The target is a PqqD family protein from Clostridium, or possibly one domain of it.

Target sequence: MNTKVYRRNITFRVRTISKRNILFGESKCFELNQIALMIWNELNGENTFDEIVCKISKEYNIDKDIVSKDAKNFIYEMVGKGVILEGE

Starting minibinder: NNLNELDFEDNGFNFNFDFDSGGKYRKMGKEPSAKQILMVIKLMERVIKRLEKLIKEEKDEEKYEDLKEKLEIVKEDLVIMKKIFISALKEENQ

Modelled complex:
Amino acid sequence: MNTKVYRRNITFRVRTISKRNILFGESKCFELNQIALMIWNELNGENTFDEIVCKISKEYNIDKDIVSKDAKNFIYEMVGKGVILEGE
Amino acid sequence: NNLNELDFEDNGFNFNFDFDSGGKYRKMGKEPSAKQILMVIKLMERVIKRLEKLIKEEKDEEKYEDLKEKLEIVKEDLVIMKKIFISALKEENQ
């Protein structure tokens, strides 16, 4: 059972430039689609992985399995890169 | 909104540049190439020039101060983006 919560590394920011969402900081830069941006906005250190998936699935009426797969790819990749931080 | 969402649409600063097209629910976290980062830099430089022009023409004290704050934010972002660009160039030229 995953009880970890996730928060943004404060050295990174998102800017909307020409209707594209650019996440950047330190020596890294990524383009976020809308689902990634929705996930990013839930990374306040208070939500577990499952809570993030449920919130997005419910709010946007998207199949939970689809959201979970996309969230797993985004969150765990960004944790491995230090862009998203795990906490308790 | 918060400081992490720099929306220029209300001030006519809506940037339009063409990254690769994609659907709403595509794979996340795509890394831009050095060429794409350079395009972002050029757009940020255009925003700076537009803000400088608007600041010169603005007579409302509150709006003037708001424009100056936005200008400083974009300048700081540009410094960071230029560092990212240099790093991307080095990686591609290895």
């Amino acid at each position: 059972m995953n009880t970890k919560v996730y928060r943004r590394n404060i050295t990174f920011r998102v800017r909307t430039i020409s209707k594209r969402n650019i996440l950047f900081g330190e020596s890294k830069c990524f383009e976020l689609n809308q689902i990634a941006l929705m996930i990013w906005n839930e990374l306040n250190g208070e939500n577990t992985f499952d809570e993030i998936v449920c919130k997005i699935s419910k709010e946007y009426n998207i199949d939970k399995d689809i959201v979970s797969k996309d969230a797993k790819n985004f969150i765990y990749e960004m944790v491995g890169k230090g862009v998203i931080l795990e906490g308790e | 909104n918060n400081l992490n969402e720099l929306d220029f649409e209300d001030n006519g600063f809506n940037f339009n540049f063409d990254f690769d097209s994609g659907g709403k629910y595509r794979k996340m976290g795509k890394e831009p190439s050095a060429k794409q980062i350079l395009m972002v830099i050029k757009l940020m430089e255009r925003v700076i020039k537009r803000l400088e022009k608007l600041i010169k023409e603005e007579k409302d004290e509150e709006k003037y101060e708001d424009l100056k704050e936005k200008l400083e934010i974009v300048k700081e972002d540009l410094v960071i983006m230029k560092k990212i660009f240099i790093s991307a160039l080095k990686e591609e030229n290895q």

All of the structures and binding effects here come from computation, and none was measured.

## Candidate 1: Leu3 and Phe17

The starting binder took two mutations, Leu3 to Tyr in a loop and Phe17 to Gly in helix 1. Leu3 had only grazed the target's Arg15, while Phe17 had rested against its Ile17. Under this pair, predicted binding was better, and both were carried forward as the running best.

Tyr3 lay against target Arg15 and Ile17, Gly17 made no lasting contact, and binder Arg26 lost a backbone hydrogen bond to target Asn33. The tyrosine ring may have taken over covering Ile17, though neither mutation was tested alone.

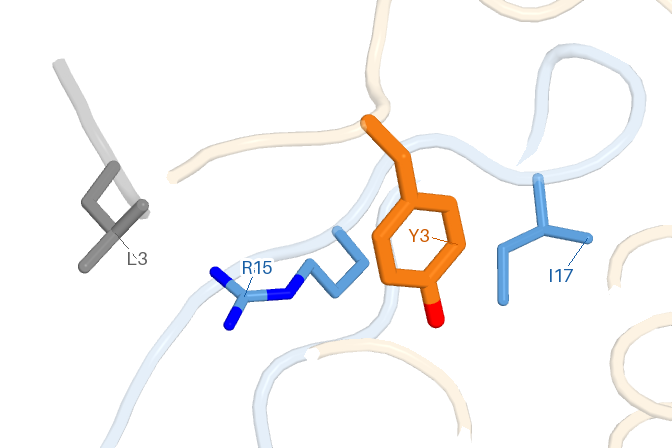
Leu3 to Tyr beside target Arg15 and Ile17, with the old side chain gray, the new one orange and target residues blue. Dashes in these pictures mark polar contacts in a single prediction; the text follows the consensus of the predictions, so the two can differ.

## Candidate 2: Asp77 and Ile84

Asp77 to Lys and Ile84 to Trp both fell in helix 3. Asp77 had formed a salt bridge with target Arg15 and touched Phe24, and Ile84 had nestled among target Phe24, Ser27, Lys28 and Cys29. Built from the running best, this variant was predicted to be a far weaker binder.

It could not be placed reliably on the target. Lysine facing arginine could repel, and tryptophan could be too bulky, but the two effects could not be separated.

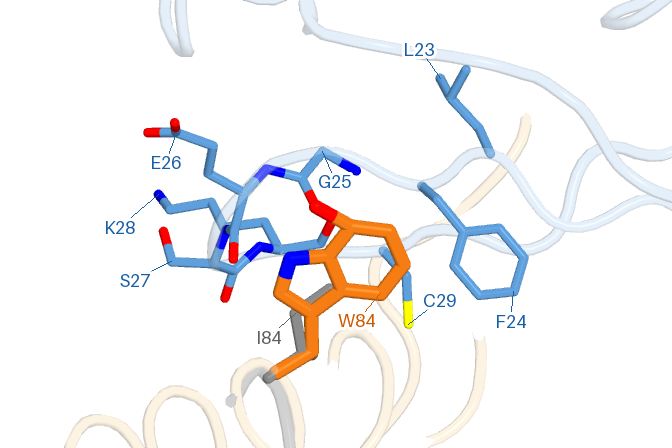
Ile84 to Trp near target Phe24, Ser27, Lys28 and Cys29.

## Candidate 3: Asp77

Asp77 to Met, made alone, replaced the salt-bridge partner of target Arg15 with a neutral, hydrophobic side chain. Modelled binding deteriorated sharply.

Again no trustworthy complex emerged. Removing the acid was enough without adding a positive charge, which suggested that the pairing with Arg15 helped anchor helix 3.

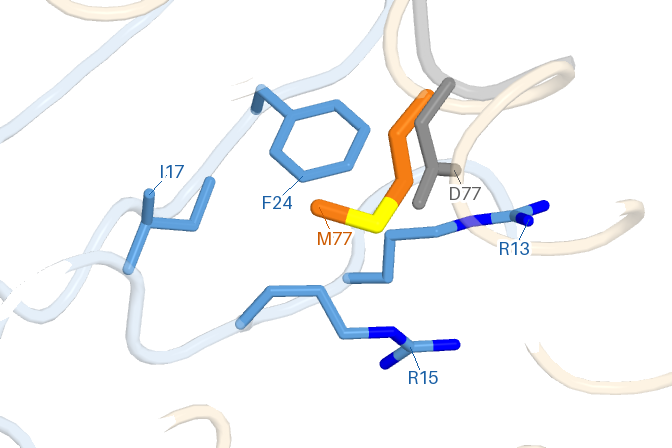
Asp77 to Met near target Arg13, Arg15, Ile17 and Phe24.

## Candidate 4: Phe15 and Ile73

Phe15 to Tyr in helix 1 came with Ile73 to Lys in helix 3. The old residues had only brushed target Arg20 and Arg15, respectively. Given these mutations, the model expected diminished binding.

Neither new residue kept a stable contact, and binder Ile84 lost touch with target Lys28. A lysine near Arg15 might have been unfavorable, but the paired test left the cause open.

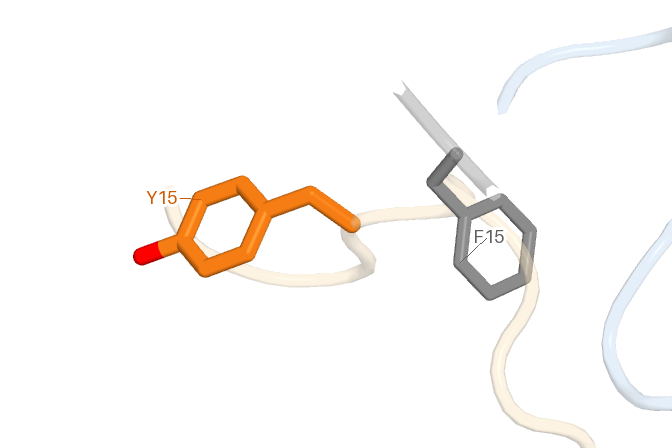
Phe15 to Tyr, with no target residue near enough to draw.

## Candidate 5: Phe19 and Asp77

This candidate combined Phe19 to His and Asp77 to Asn. Phe19, in helix 1, had leaned on target Arg20 and Glu31, while Asp77 held the salt bridge to Arg15. With both mutations, predicted binding was much worse.

The binding geometry became uncertain. Asparagine has nearly the shape of aspartate but no charge, so the result fitted a need for the acid, although His19 may have contributed.

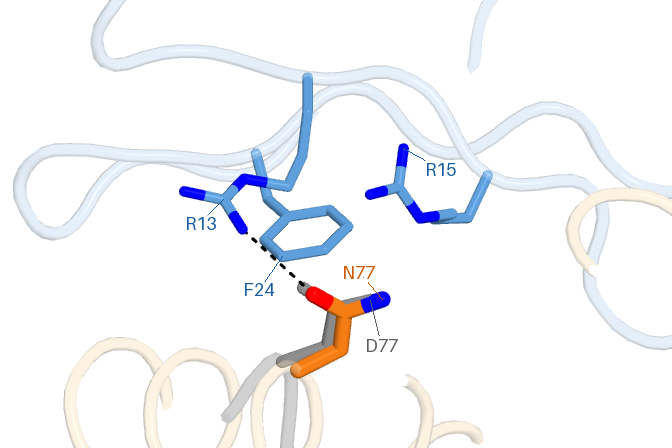
Asp77 to Asn near target Arg13, Arg15 and Phe24.

## Candidate 6: Ile80

Ile80 to Leu changed a helix 3 residue that sat against target Phe24. The variant was predicted to bind neither more strongly nor more weakly than the running best, which stayed in place.

Leu80 kept Phe24 and also reached target Glu26. Either branched hydrocarbon apparently covered the ring well enough.

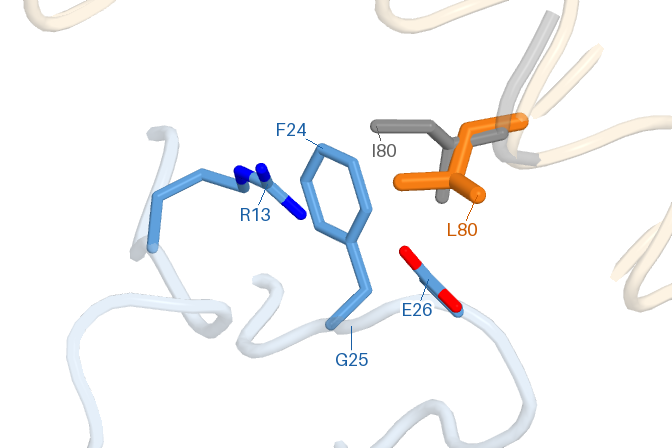
Ile80 to Leu near target Phe24, Gly25 and Glu26.

## Candidate 7: Met44

Met44 to Ser shortened a helix 2 side chain that had touched target Ile17 and Phe24. Computed binding deteriorated.

Ser44 had no persistent contact with the target. A small polar group probably left exposed the hydrophobic surface that methionine had covered.

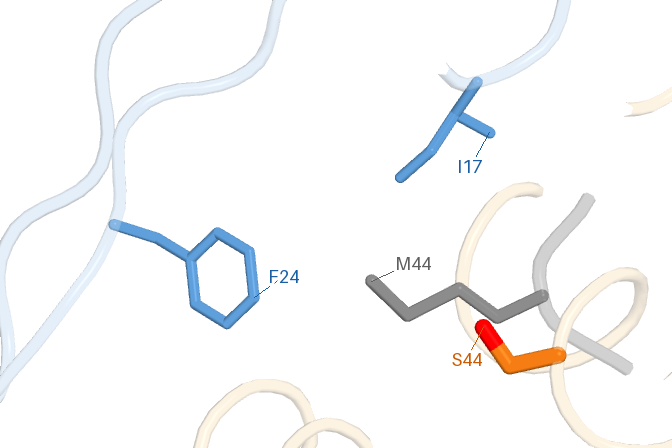
Met44 to Ser near target Ile17 and Phe24.

## Candidate 8: Met81

Met81 to Lys altered the helix 3 residue lying against target Phe24 and Cys29. Given this mutation, the model expected greatly diminished binding.

No dependable binding arrangement was found. Lysine is about as long as methionine, so the likely problem was burying a charge against a nonpolar patch.

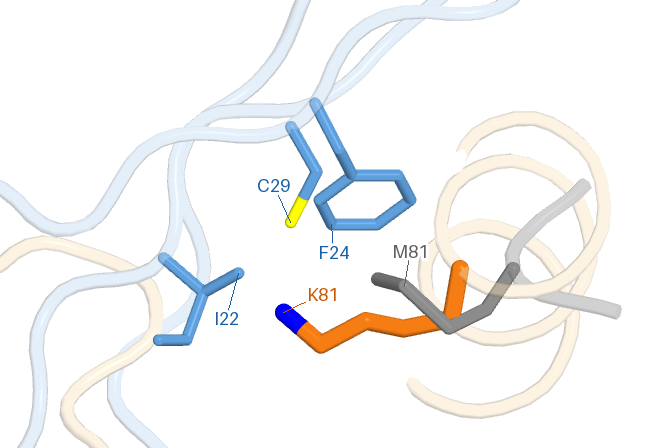
Met81 to Lys, overlaid on the earlier design's pose, near target Ile22, Phe24 and Cys29.

## Candidate 9: Met28

Met28 to Phe lay in the loop between helices 1 and 2, where methionine had contacted target Asn33, Ile35, Ala36, Ile39, Asp70 and Phe74. Under this mutation, predicted binding was essentially unaffected, and it was not kept.

Phe28 occupied much the same site, losing Asn33 and gaining Ala71. There seemed to be room for a ring, but no clear reward for it.

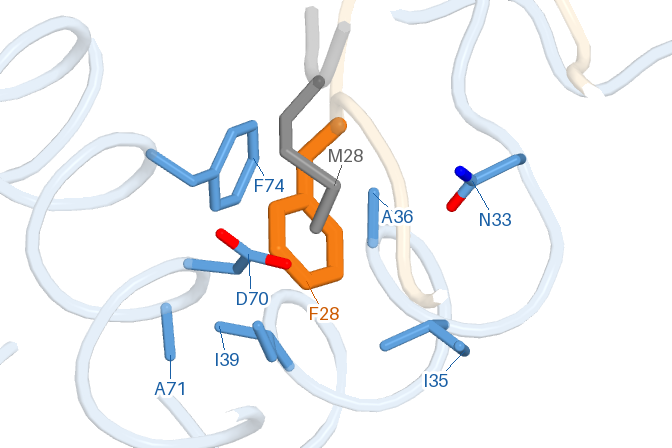
Met28 to Phe among target Ile35, Ala36, Ile39, Asp70, Ala71 and Phe74.

## Candidate 10: Gly29

Gly29 to Met added a side chain at the next loop position. Glycine had only skimmed target Phe30, Glu31, Leu32, Phe74 and Glu77. This variant was predicted to be a much stronger binder and became the running best.

Met29 settled against target Phe30, Leu32, Phe74, Glu77, Met78 and Lys81, probably filling a largely hydrophobic hollow that glycine had left empty. Elsewhere, binder Asn1 reached target Arg15, and backbone hydrogen bonds linked binder Tyr3 to target Thr16 and binder Lys27 to target Asn33. Binder Met28 no longer rested against Asn33.

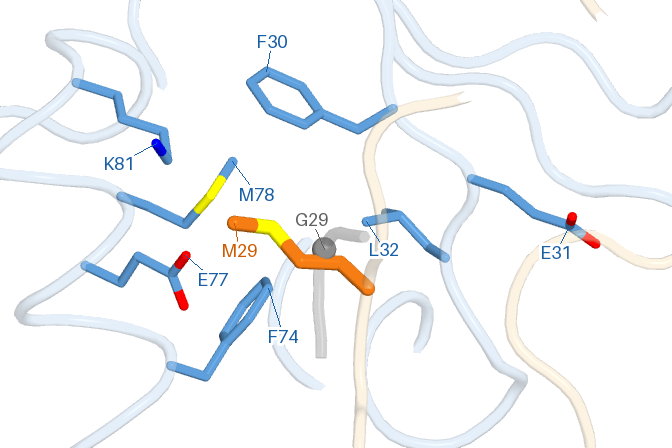
Gly29 to Met among target Phe30, Leu32, Phe74, Glu77, Met78 and Lys81.

## Candidate 11: Phe19

Phe19 to Val shrank a helix 1 residue that by then touched target Asn33. Modelled binding remained comparable, so the running best stood.

Val19 made no regular contact, and binder Asn1 left target Arg15. Neither lost contact seemed to have contributed much.

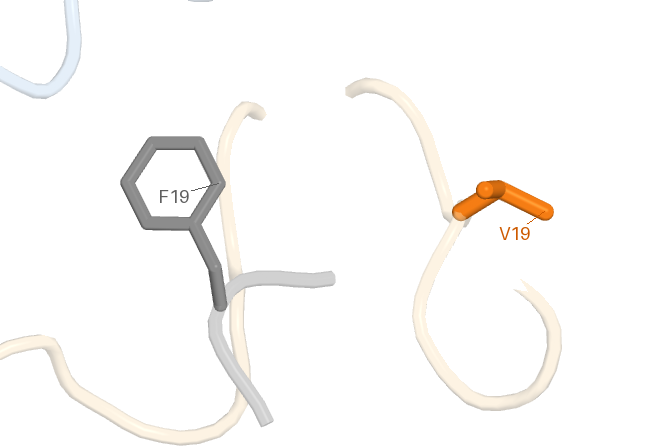
Phe19 to Val, with no target residue within drawing range.

## Candidate 12: Asn4

Asn4 to Ser changed a loop residue that had touched target Thr16 and hydrogen bonded to the backbone of target Lys19. The model expected more or less unaltered binding, and the mutation was set aside.

Ser4 only grazed Thr16. The lost hydrogen bond may have been worth little because water can satisfy such groups at an interface edge.

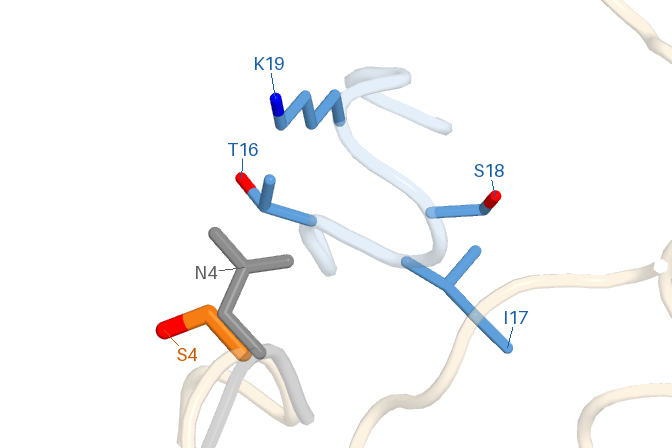
Asn4 to Ser near target Thr16, Ile17, Ser18 and Lys19.

## Candidate 13: Phe15

Phe15 to Glu put an acid where the ring had made glancing contact with target Ile22 and Glu31. Predicted binding was largely unaffected, leaving the running best unchanged.

Glu15 did not engage the target consistently. Tolerance of so different a side chain suggested that this position was peripheral.

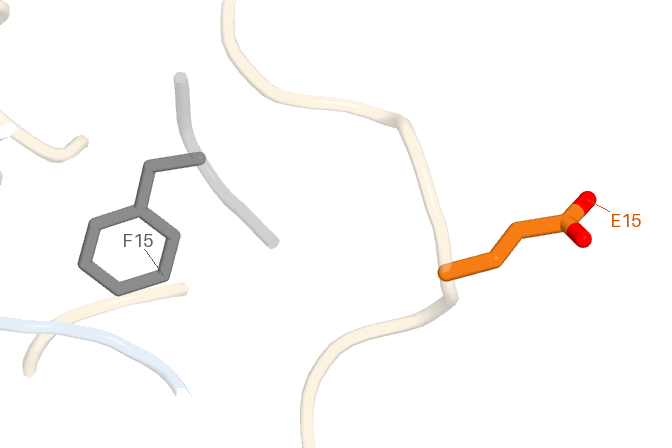
Phe15 to Glu, with no target residue close enough to show.

## Candidate 14: Phe19

Phe19 to Met replaced the ring beside target Asn33 with a flexible chain. The variant was predicted to be neither stronger nor weaker as a binder and was not adopted.

Met19 found no lasting partner. Binder Asn1 lost target Arg15, and binder Tyr3 lost its backbone hydrogen bond to target Thr16. As with valine, the ring appeared dispensable.

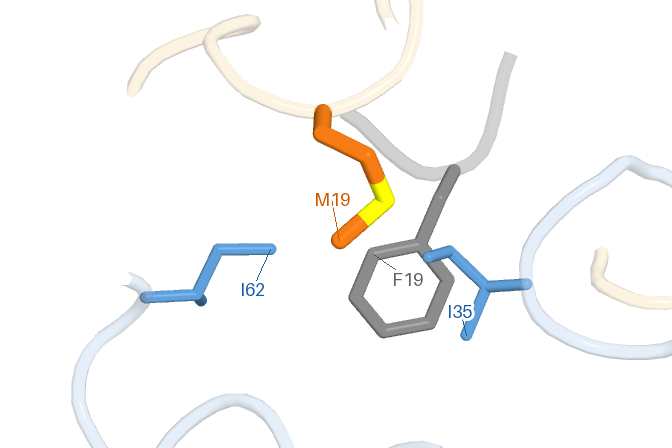
Phe19 to Met near target Ile35 and Ile62.

## Candidate 15: Met81

Met81 to Ile put a shorter, branched residue at the position touching target Phe24 and Cys29. Computed binding remained comparable, and the running best kept methionine.

Ile81 held Phe24 but not Cys29. Binder Met28 regained target Asn33, while binder Glu31 and Ile84 lost target Phe30 and Phe24, respectively. Set beside the lysine result, this suggested that nonpolar character mattered more than exact shape.

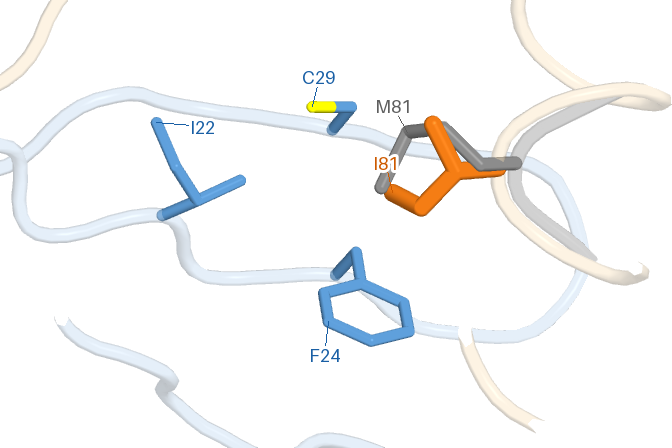
Met81 to Ile near target Ile22, Phe24 and Cys29.

## Candidate 16: Phe13 and Phe15

Phe13 to Ile, in a loop, accompanied Phe15 to Ile. Phe13 had lacked a stable target contact, and Phe15 had only brushed target Ile22 and Glu31. The model expected about the same binding, and neither mutation was retained.

Ile13 touched target Gln34, while Ile15 had no consistent partner. This stretch again looked marginal to the interface.

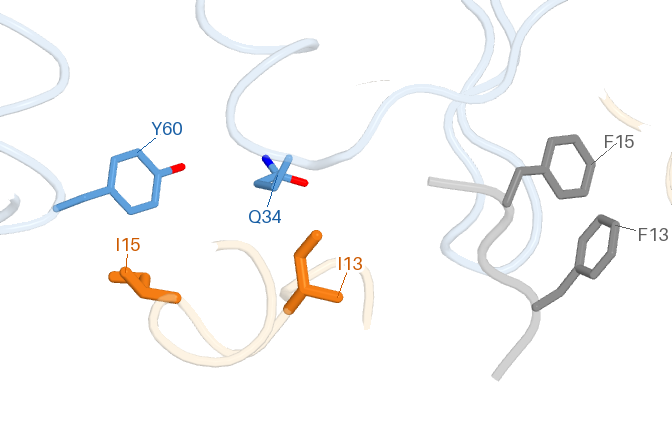
Phe13 to Ile and Phe15 to Ile, with target Gln34 and Tyr60.

## Candidate 17: Gly12 and Lys30

Gly12 to Asp and Lys30 to Ile were both loop mutations. Gly12 had made a backbone hydrogen bond to target Arg20, and Lys30 had paired backbone to backbone with target Glu31. Under the pair, predicted binding was about the same, so the running best stayed.

Asp12 lost the Arg20 contact, and binder Asn4 left target Thr16. Ile30 preserved the Glu31 bond, presumably because it needed only main-chain atoms.

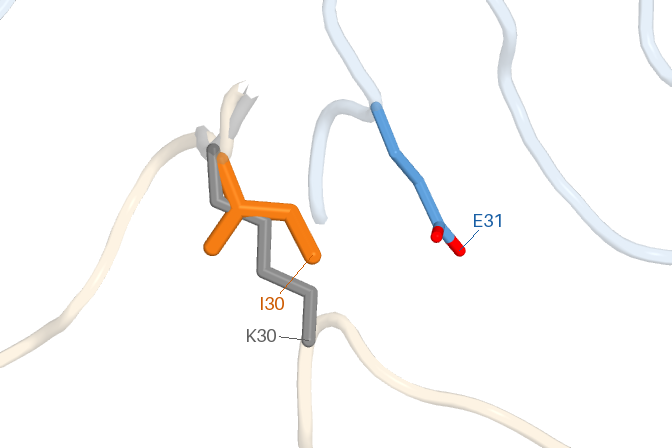
Lys30 to Ile beside target Glu31.

## Candidate 18: Met28

Met28 to Pro changed the loop residue that now paired backbone to backbone with target Asn33 and touched Ile35, Ala36, Asp70 and Phe74. This variant was predicted to be the stronger binder and became the running best.

Pro28 kept the Asn33 bond, Asp70 and Phe74, and traded Ile35 and Ala36 for Asn73. Binder Tyr25 gained contact with target Lys69 and hydrogen bonds to Asp70 and Asn73, while binder Lys27 lost its bond to Asn33. Since the larger phenylalanine had brought no gain, proline probably helped by stiffening the loop in a shape that positioned Tyr25.

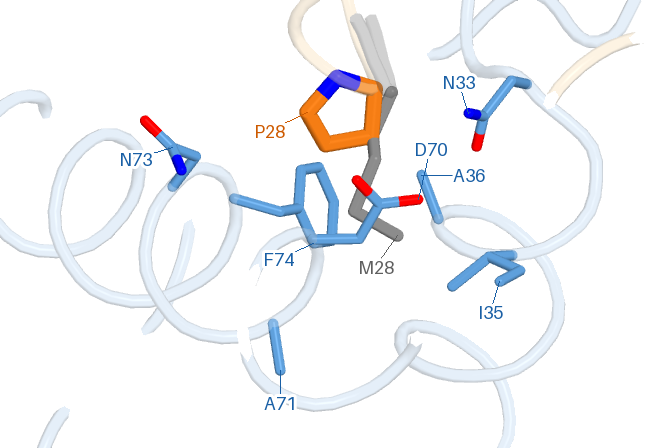
Met28 to Pro near target Asn33, Asp70, Asn73 and Phe74.

## What the predictions favor

The best design overall was candidate 18, carrying Leu3 to Tyr, Phe17 to Gly, Met28 to Pro and Gly29 to Met. It was predicted to bind far better than the starting design, with a confidently modelled interface.

Final sequence: NNYNELDFEDNGFNFNGDFDSGGKYRKPMKEPSAKQILMVIKLMERVIKRLEKLIKEEKDEEKYEDLKEKLEIVKEDLVIMKKIFISALKEENQ

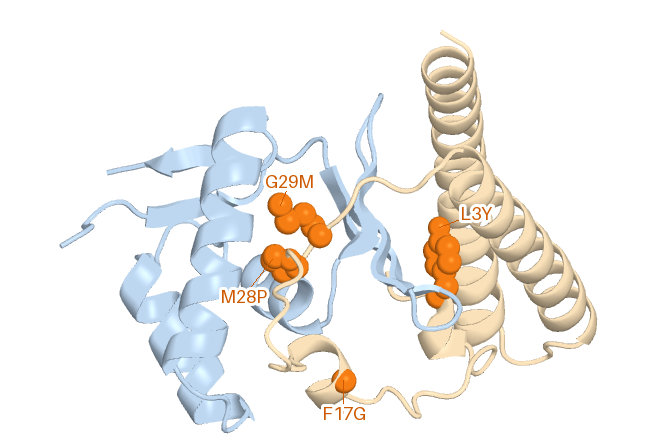
The final complex, with the target pale blue, the binder pale orange and the mutated side chains as orange spheres.

The predictions favored two main areas of contact. On the target's strands, Arg15 called for an acid at binder position 77, and the patch around Ile17, Phe24 and Cys29 suited hydrophobic residues at binder positions 44, 80, 81 and 84. Binder Tyr3 also covered Arg15 and Ile17, though its benefit was seen only together with Gly17.

At the target's helical surface, they favored a long hydrophobic side chain at binder position 29, reaching Phe74 and Met78, and proline at 28. In the final model, binder Tyr25 hydrogen bonded to target Asp70 and Asn73, binder Lys27 formed a salt bridge with target Glu77, and the backbones of binder residues 28 and 30 paired with target Asn33 and Glu31.

Binder positions 4, 13, 15 and 19 offered little to gain among the residues tried. The changes to avoid, by these predictions, were removing the charge at 77, placing a charge at 81, putting a small polar residue at 44 and leaving position 29 without a side chain.